Mutations at the interface of a strand-pairing minibinder

The starting design was a 63-residue minibinder that lay against a strand of its target, a gamma-butyrobetaine hydroxylase-like N-terminal domain-containing protein from Alphaproteobacteria. Every structure and effect described here was computed, and none was measured.

Target sequence: MIPENVILSENKKEITLDYGASSSIMSAEFLRVNSPSAEVKGHSPEQKKLVSGKKDVTVKSIELVGNYAIRLIFSDDHSTGIYTWRYLQDLFRGKDKVWKEYLSELEKKGLSR

Starting binder sequence: MEIIFRRIRGGWAVIFRDDDDDEDDVYYLRFDDDRRRRPRIVFRRRRKPSPKALAFLKRMLRR

Structure prediction before any mutation:
Amino acid sequence: MIPENVILSENKKEITLDYGASSSIMSAEFLRVNSPSAEVKGHSPEQKKLVSGKKDVTVKSIELVGNYAIRLIFSDDHSTGIYTWRYLQDLFRGKDKVWKEYLSELEKKGLSR
Amino acid sequence: MEIIFRRIRGGWAVIFRDDDDDEDDVYYLRFDDDRRRRPRIVFRRRRKPSPKALAFLKRMLRR
Repeated sequence: MIPENVILSENKKEITLDYGASSSIMSAEFLRVNSPSAEVKGHSPEQKKLVSGKKDVTVKSIELVGNYAIRLIFSDDHSTGIYTWRYLQDLFRGKDKVWKEYLSELEKKGLSR
Repeated sequence: MEIIFRRIRGGWAVIFRDDDDDEDDVYYLRFDDDRRRRPRIVFRRRRKPSPKALAFLKRMLRR
């Protein structure tokens, strides 16, 4: 559940979680628009904010939060998302579906990446 | 420069890997057991951080 390595790519647009036998790669954009912060998630599913215009975002920094999470600091200065190891794993497991739904919601609202 | 947080017993190692450098810069983070605010860096190498590594470390350790 806790990764053996957390890798921030040279161009700062990808994070790899290496669990040894398996790994996951998620883009900064994907992580940014799915930030678990109250600003993005709200207090209920109905309050979730559709975040757009983050195609070029990067991760500026990573903070370790105890032994249970990381905080990601993005190039747009969003820094309030605390990503637990469980949240990261669940997010990657559903990545394709989450991404397709996100793109569909952008199209519905006439917004772009 | 690629940045790697590697889990170790008692903490994490932060590795700064640059294709142009023969050596990685490696720093060790430990959490205070009385706990508190942030992990401490414990240098295991005599080498001083590169400017890029130093900038990232300052940002990472800021509270």

The binder's first strand formed backbone hydrogen bonds from I3, F5 and R7 to target L8, V6 and E4, respectively. Binder F5 also rested on target I62 and L64, while binder W12 covered a hydrophobic patch of target I2, V6, L64 and W85. From the binder's helix, F56 and R59 reached target S61. Below, residues belong to the binder unless marked as the target's.

The first variant, D22P/M60L, changed a loop aspartate with no stable target contact and a helix methionine that grazed target S61, I62 and E63. Predicted affinity was essentially unchanged, and the starting design was kept. L60 brushed the same residues plus target L64, suggesting that either hydrophobic side chain suited this loose contact.

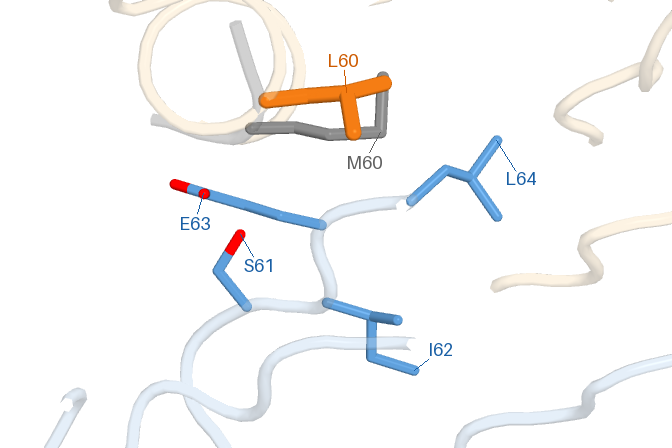
M60L beside target S61, I62, E63 and L64, with the old side chain gray, the new one orange and target residues blue. Throughout, dashed lines are the polar contacts of just the one model drawn; the description keeps to bonds found in a majority of the models.

D19G/F31L replaced a loop aspartate near the like-charged target E10 and a loop phenylalanine resting on target G66. There was no clear predicted gain or loss, and neither mutation was retained. G19 made no lasting contact, and L31 only skimmed target L64, G66 and N67. Any relief of repulsion may have been small or offset by looser packing.

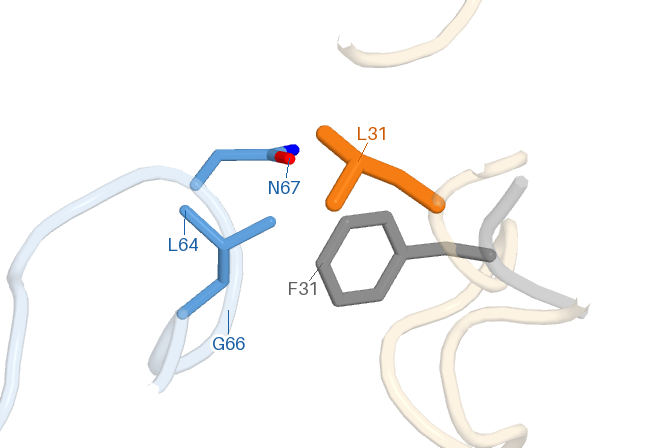
F31L with target L64, G66 and N67.

In I3W/F5Y/R59D, the original side chains touched target L8, target I62 and L64, and target K60 and S61, respectively. Predicted affinity decreased sharply. The binder could not be placed reliably, so its new contacts were unknown. A bulky tryptophan or a hydroxyl facing hydrophobic residues may have disrupted strand pairing.

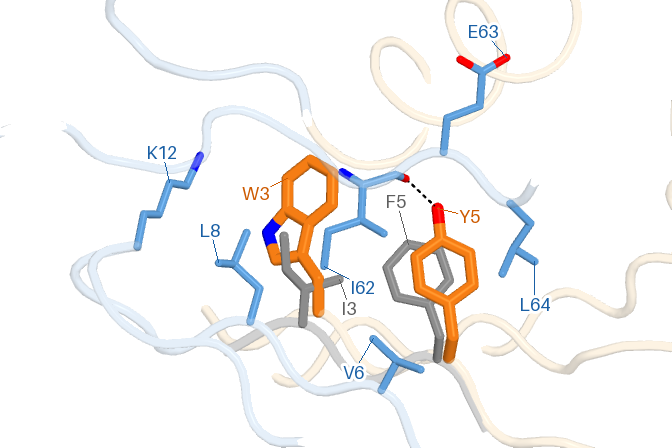
F5Y and I3W with target V6, L8, K12, I62, E63 and L64.

I4E/F5V/R7Q/M60E altered I4, which lay on target N5 and I7, and R7, which lay on target I2 and E4, along with the hydrophobic contacts of F5 and M60. The predicted loss was large, and no dependable binding geometry emerged. Shrinking F5 while turning two nonpolar residues into acids plausibly removed too much hydrophobic surface.

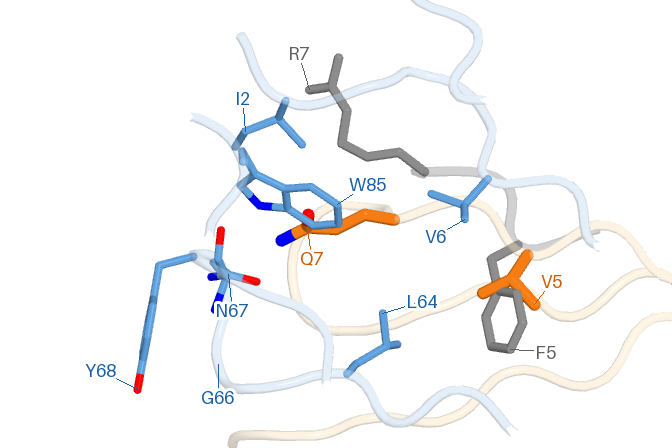
F5V and R7Q, overlaid on the earlier design's pose, with target I2, V6, L64 and W85 among the residues drawn.

K52A/F56W/M60L/R63Q changed the helix and tail, where K52 had no stable contact, F56 met target S61, and M60 and R63 grazed target E63. Predicted affinity stayed about level, leaving the starting design in place. W56 spread across target L8, K60, S61 and I62, and Q63 met target E63. However, R7 lost a hydrogen bond to target P3 and R59 left target S61, perhaps cancelling any benefit.

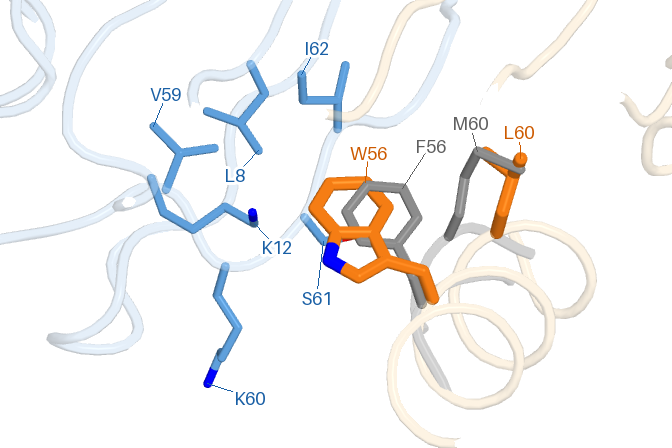
F56W and M60L with target L8, K12, V59, K60, S61 and I62.

F5S/R6Y replaced the ring on target I62 and L64 and an arginine hydrogen-bonded to target N5. A large predicted loss followed, with the binder's position left uncertain. Serine was probably too small and polar for the hydrophobic site, although removing the arginine could also have mattered.

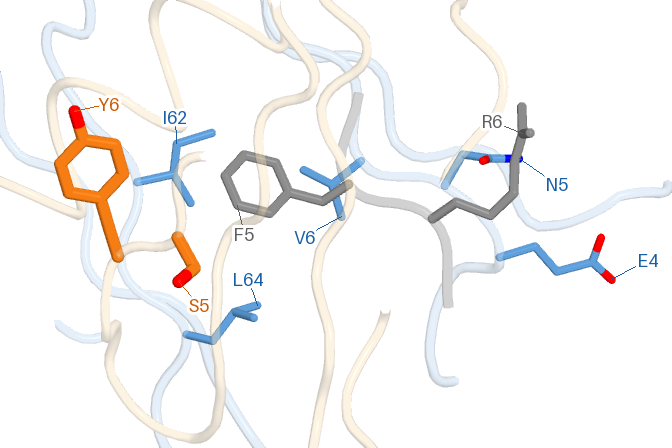
F5S and R6Y, overlaid on the earlier design's pose, with target E4, N5, V6, I62 and L64.

R6E/R7F/L29E/R62E exchanged the strand arginines that contacted target I2, E4 and N5, plus two residues in light contact with target L64 and E63. Predicted affinity decreased greatly, and the complex had no well-defined arrangement. The added glutamates may have been repelled by target E4 and E63.

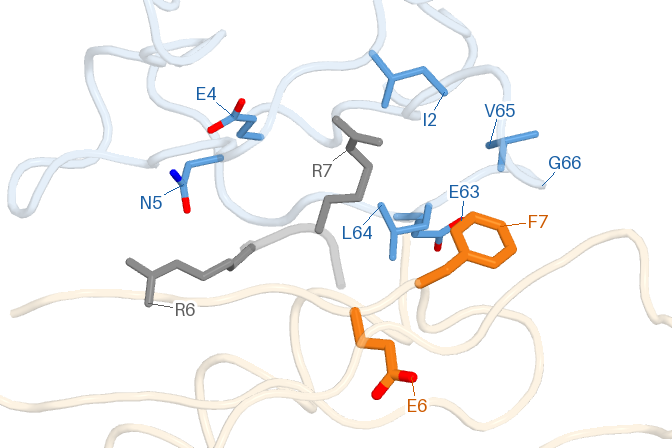
R7F and R6E, overlaid on the earlier design's pose, with target I2, E4, N5 and E63 to G66.

E2I/I3V changed neighbouring strand residues that rested on target I7 and L8. Predicted affinity increased, making this the best design so far. Binder I2 lay against target E10, V3 kept the backbone bond to target L8 without the packing, and M60 gained a backbone hydrogen bond to target S61. Removing an acid near target E10 may have helped, but neither mutation was tested alone.

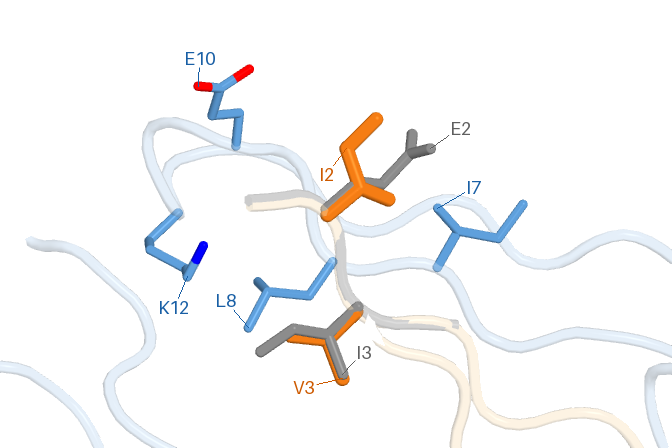
E2I and I3V with target I7, L8, E10 and K12.

On that background, F5L/D19P/Y28V/L54R replaced the ring on target I62 and L64, the acid near target E10, and two residues outside the interface. The result was a predicted gain, and all four mutations were carried forward. L5 kept its backbone bond and nestled against target V6 and I62, while P19 touched target E10. A well-fitting leucine and reduced charge repulsion were both plausible contributors.

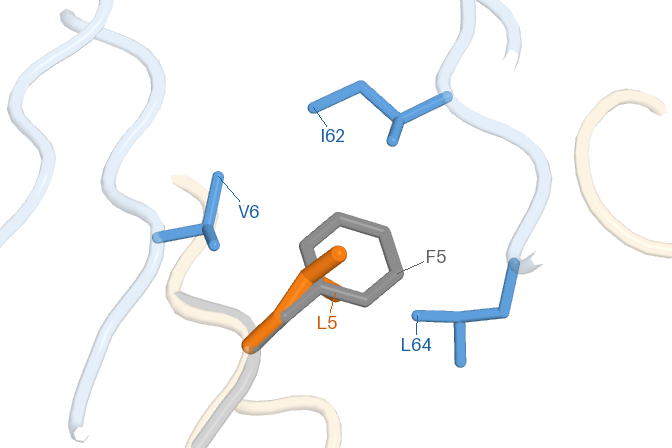
F5L with target V6, I62 and L64.

V3I/I4V/F56Q/R59H altered two residues of the paired strand, along with F56, now on target L8 and S61, and R59, now hydrogen-bonded to the backbone of target K60. Against the best design so far, predicted affinity decreased steeply. The strand contacts survived and Q56 hydrogen-bonded to target K60 and S61, but the bonds from positions 59 and 60 disappeared. The new polar contacts apparently could not replace those bonds and the aromatic packing.

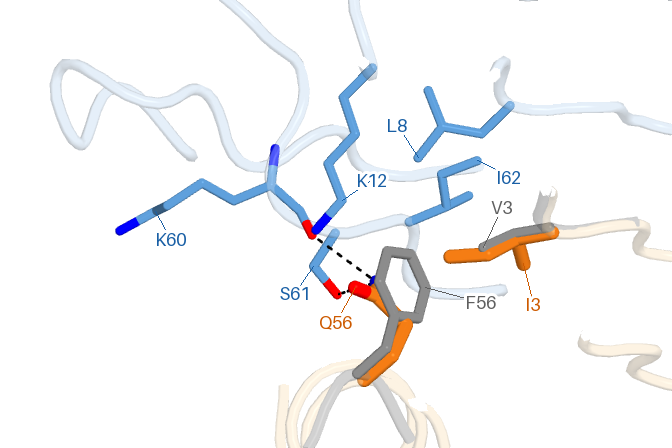
F56Q and V3I with target L8, K12, K60, S61 and I62.

R37E/M60L changed a loop arginine that grazed target L64 and the methionine now engaging target S61 and L64. This produced a predicted loss. L60 still touched target L64 but lacked the backbone bond, E37 made no stable contact, and R59 no longer packed against target K60. Leucine had been tolerated before that bond formed, so the cost may reflect either the newer helix contacts or the charge reversal.

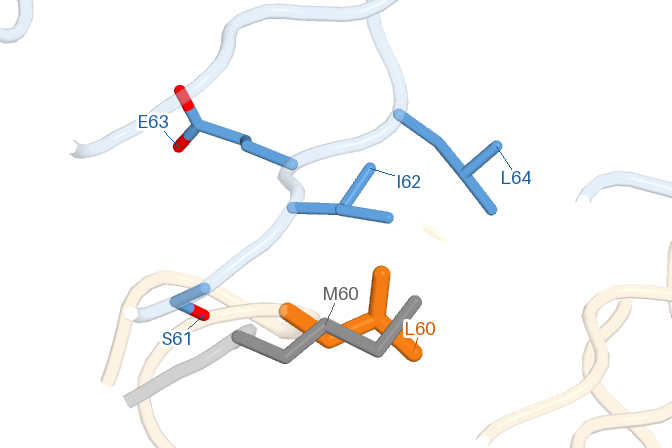
M60L with target S61, I62, E63 and L64.

I8L/D21Q/K58R involved strand, loop and helix residues that had no persistent contact with the target. Predicted affinity increased, and the variant became the best design so far. The new residues also stayed clear of the target, so contacts did not explain the gain.

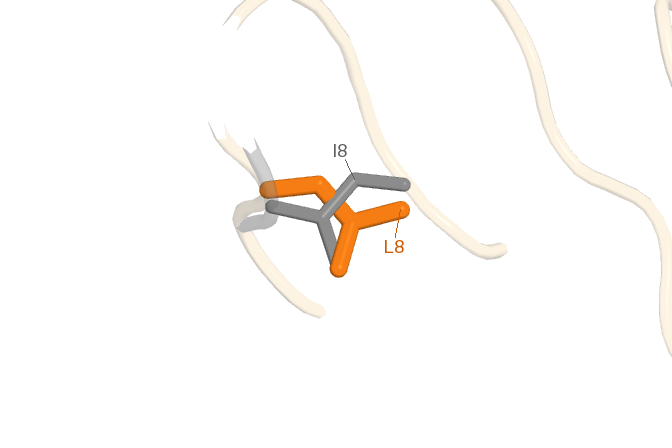
I8L, with no target residue near enough to draw.

R9P/G11R/D18E likewise changed three residues without stable target contacts, in and around the second strand. Here predicted affinity decreased. E18 sat near target E10 and R59 lost its bond to target K60, although R35 picked up target Y68. Charge repulsion or a distorted turn between the strands could have been responsible.

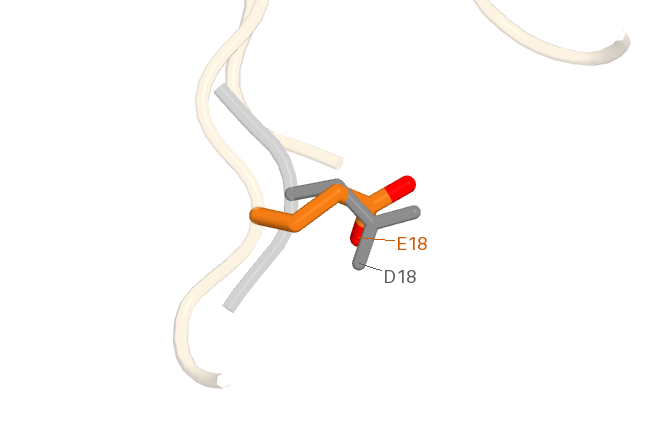
D18E, with no target residue near enough to draw.

In V3F/R7V/P19Y/F31Y, the old residues paired with target L8, lay on target I2 and E4, grazed target E10 and touched target L64, respectively. The variant showed a large predicted loss and could not be docked with confidence. As in earlier variants with an aromatic residue at position 3 or without R7, the paired strand may have been disturbed.

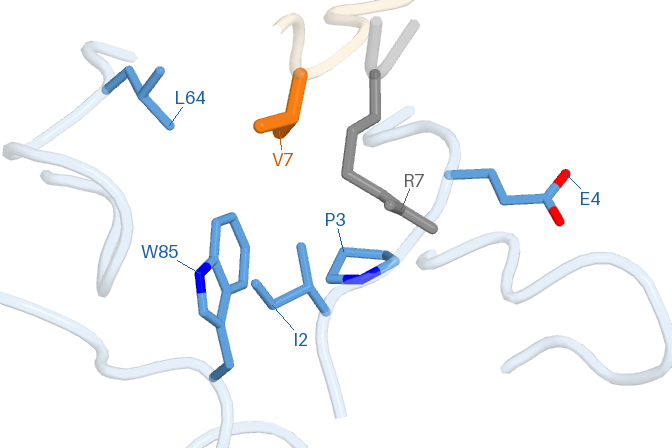
R7V with target I2, P3, E4, L64 and W85.

I2M/P19G/F56M/R62K replaced two residues beside target E10, the ring on target L8 and S61, and an arginine that now formed a salt bridge with target E63. Predicted affinity decreased markedly. M2 shifted to target I7, M56 kept only target S61, K62 made no bridge, and R59 and M60 lost their hydrogen bonds. Together these changes suggested that the helix had loosened.

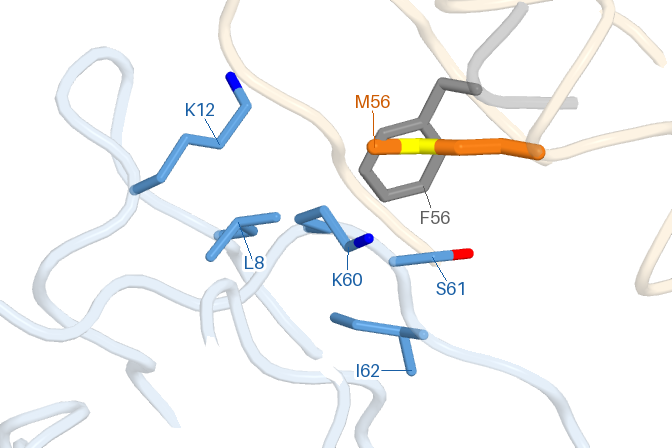
F56M with target L8, K12, K60, S61 and I62.

M1I/L29M/F31G/F56W changed M1, backbone-bonded to target K12, both residues 29 and 31 beside target L64, and the ring on target L8 and S61. The outcome was a large predicted loss. I1 added a bond to target E10 and W56 broadened its contacts, but G31 left the interface and W12 lost target V6. Because F56W and F31L had appeared in neutral variants, the missing side chain at position 31 was a likely, though unisolated, cause.

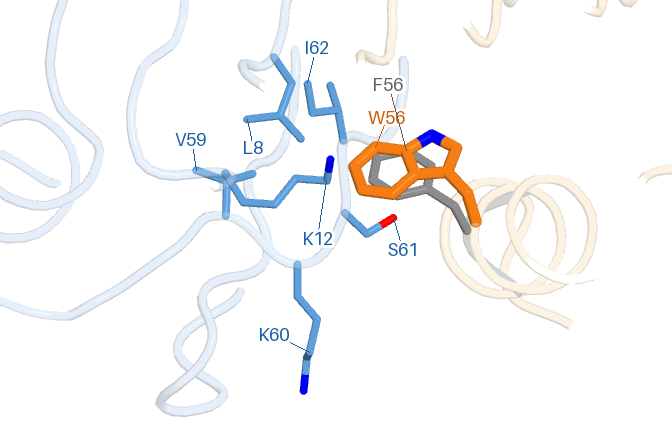
F56W with target L8, K12, V59, K60, S61 and I62.

The best design overall carried E2I/I3V/F5L/I8L/D19P/D21Q/Y28V/L54R/K58R. It showed a large predicted gain over the start, and its interface was modelled with confidence.

Final binder sequence: MIVILRRLRGGWAVIFRDPDQDEDDVYVLRFDDDRRRRPRIVFRRRRKPSPKARAFLRRMLRR

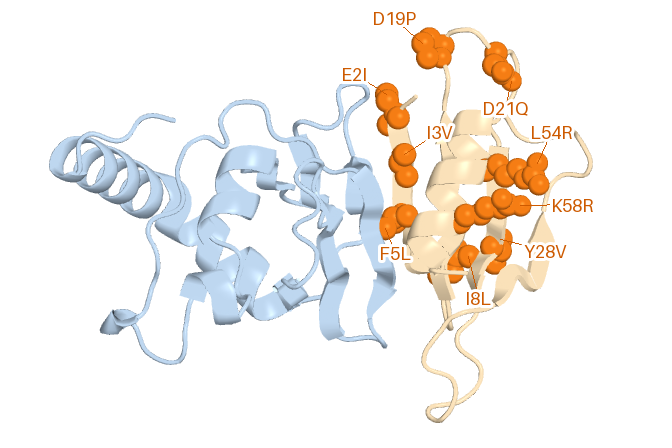
The final complex, with the target pale blue, the binder pale orange and side chains that differ from the start as orange spheres.

Overall, the predictions favored a strand that paired through positions 3, 5 and 7 with target L8, V6 and E4. Its preferred side chains were isoleucine at 2, compact aliphatics at 3 and 4, leucine at 5, and arginines at 6 and 7. W12, which was never varied, and a hydrophobic residue at 31 covered the patch around target L64. Along target K60 to E63, the favored set was an aromatic ring at 56, hydrogen bonds from R59 and M60, and a salt bridge from R62. Since mutations always came in groups, these preferences remain inferences. The predictions argued against aromatics at 3, small or polar residues at 5, glycine at 31, loss of the interface arginines or the ring at 56, and added acids near target E4, E10 or E63.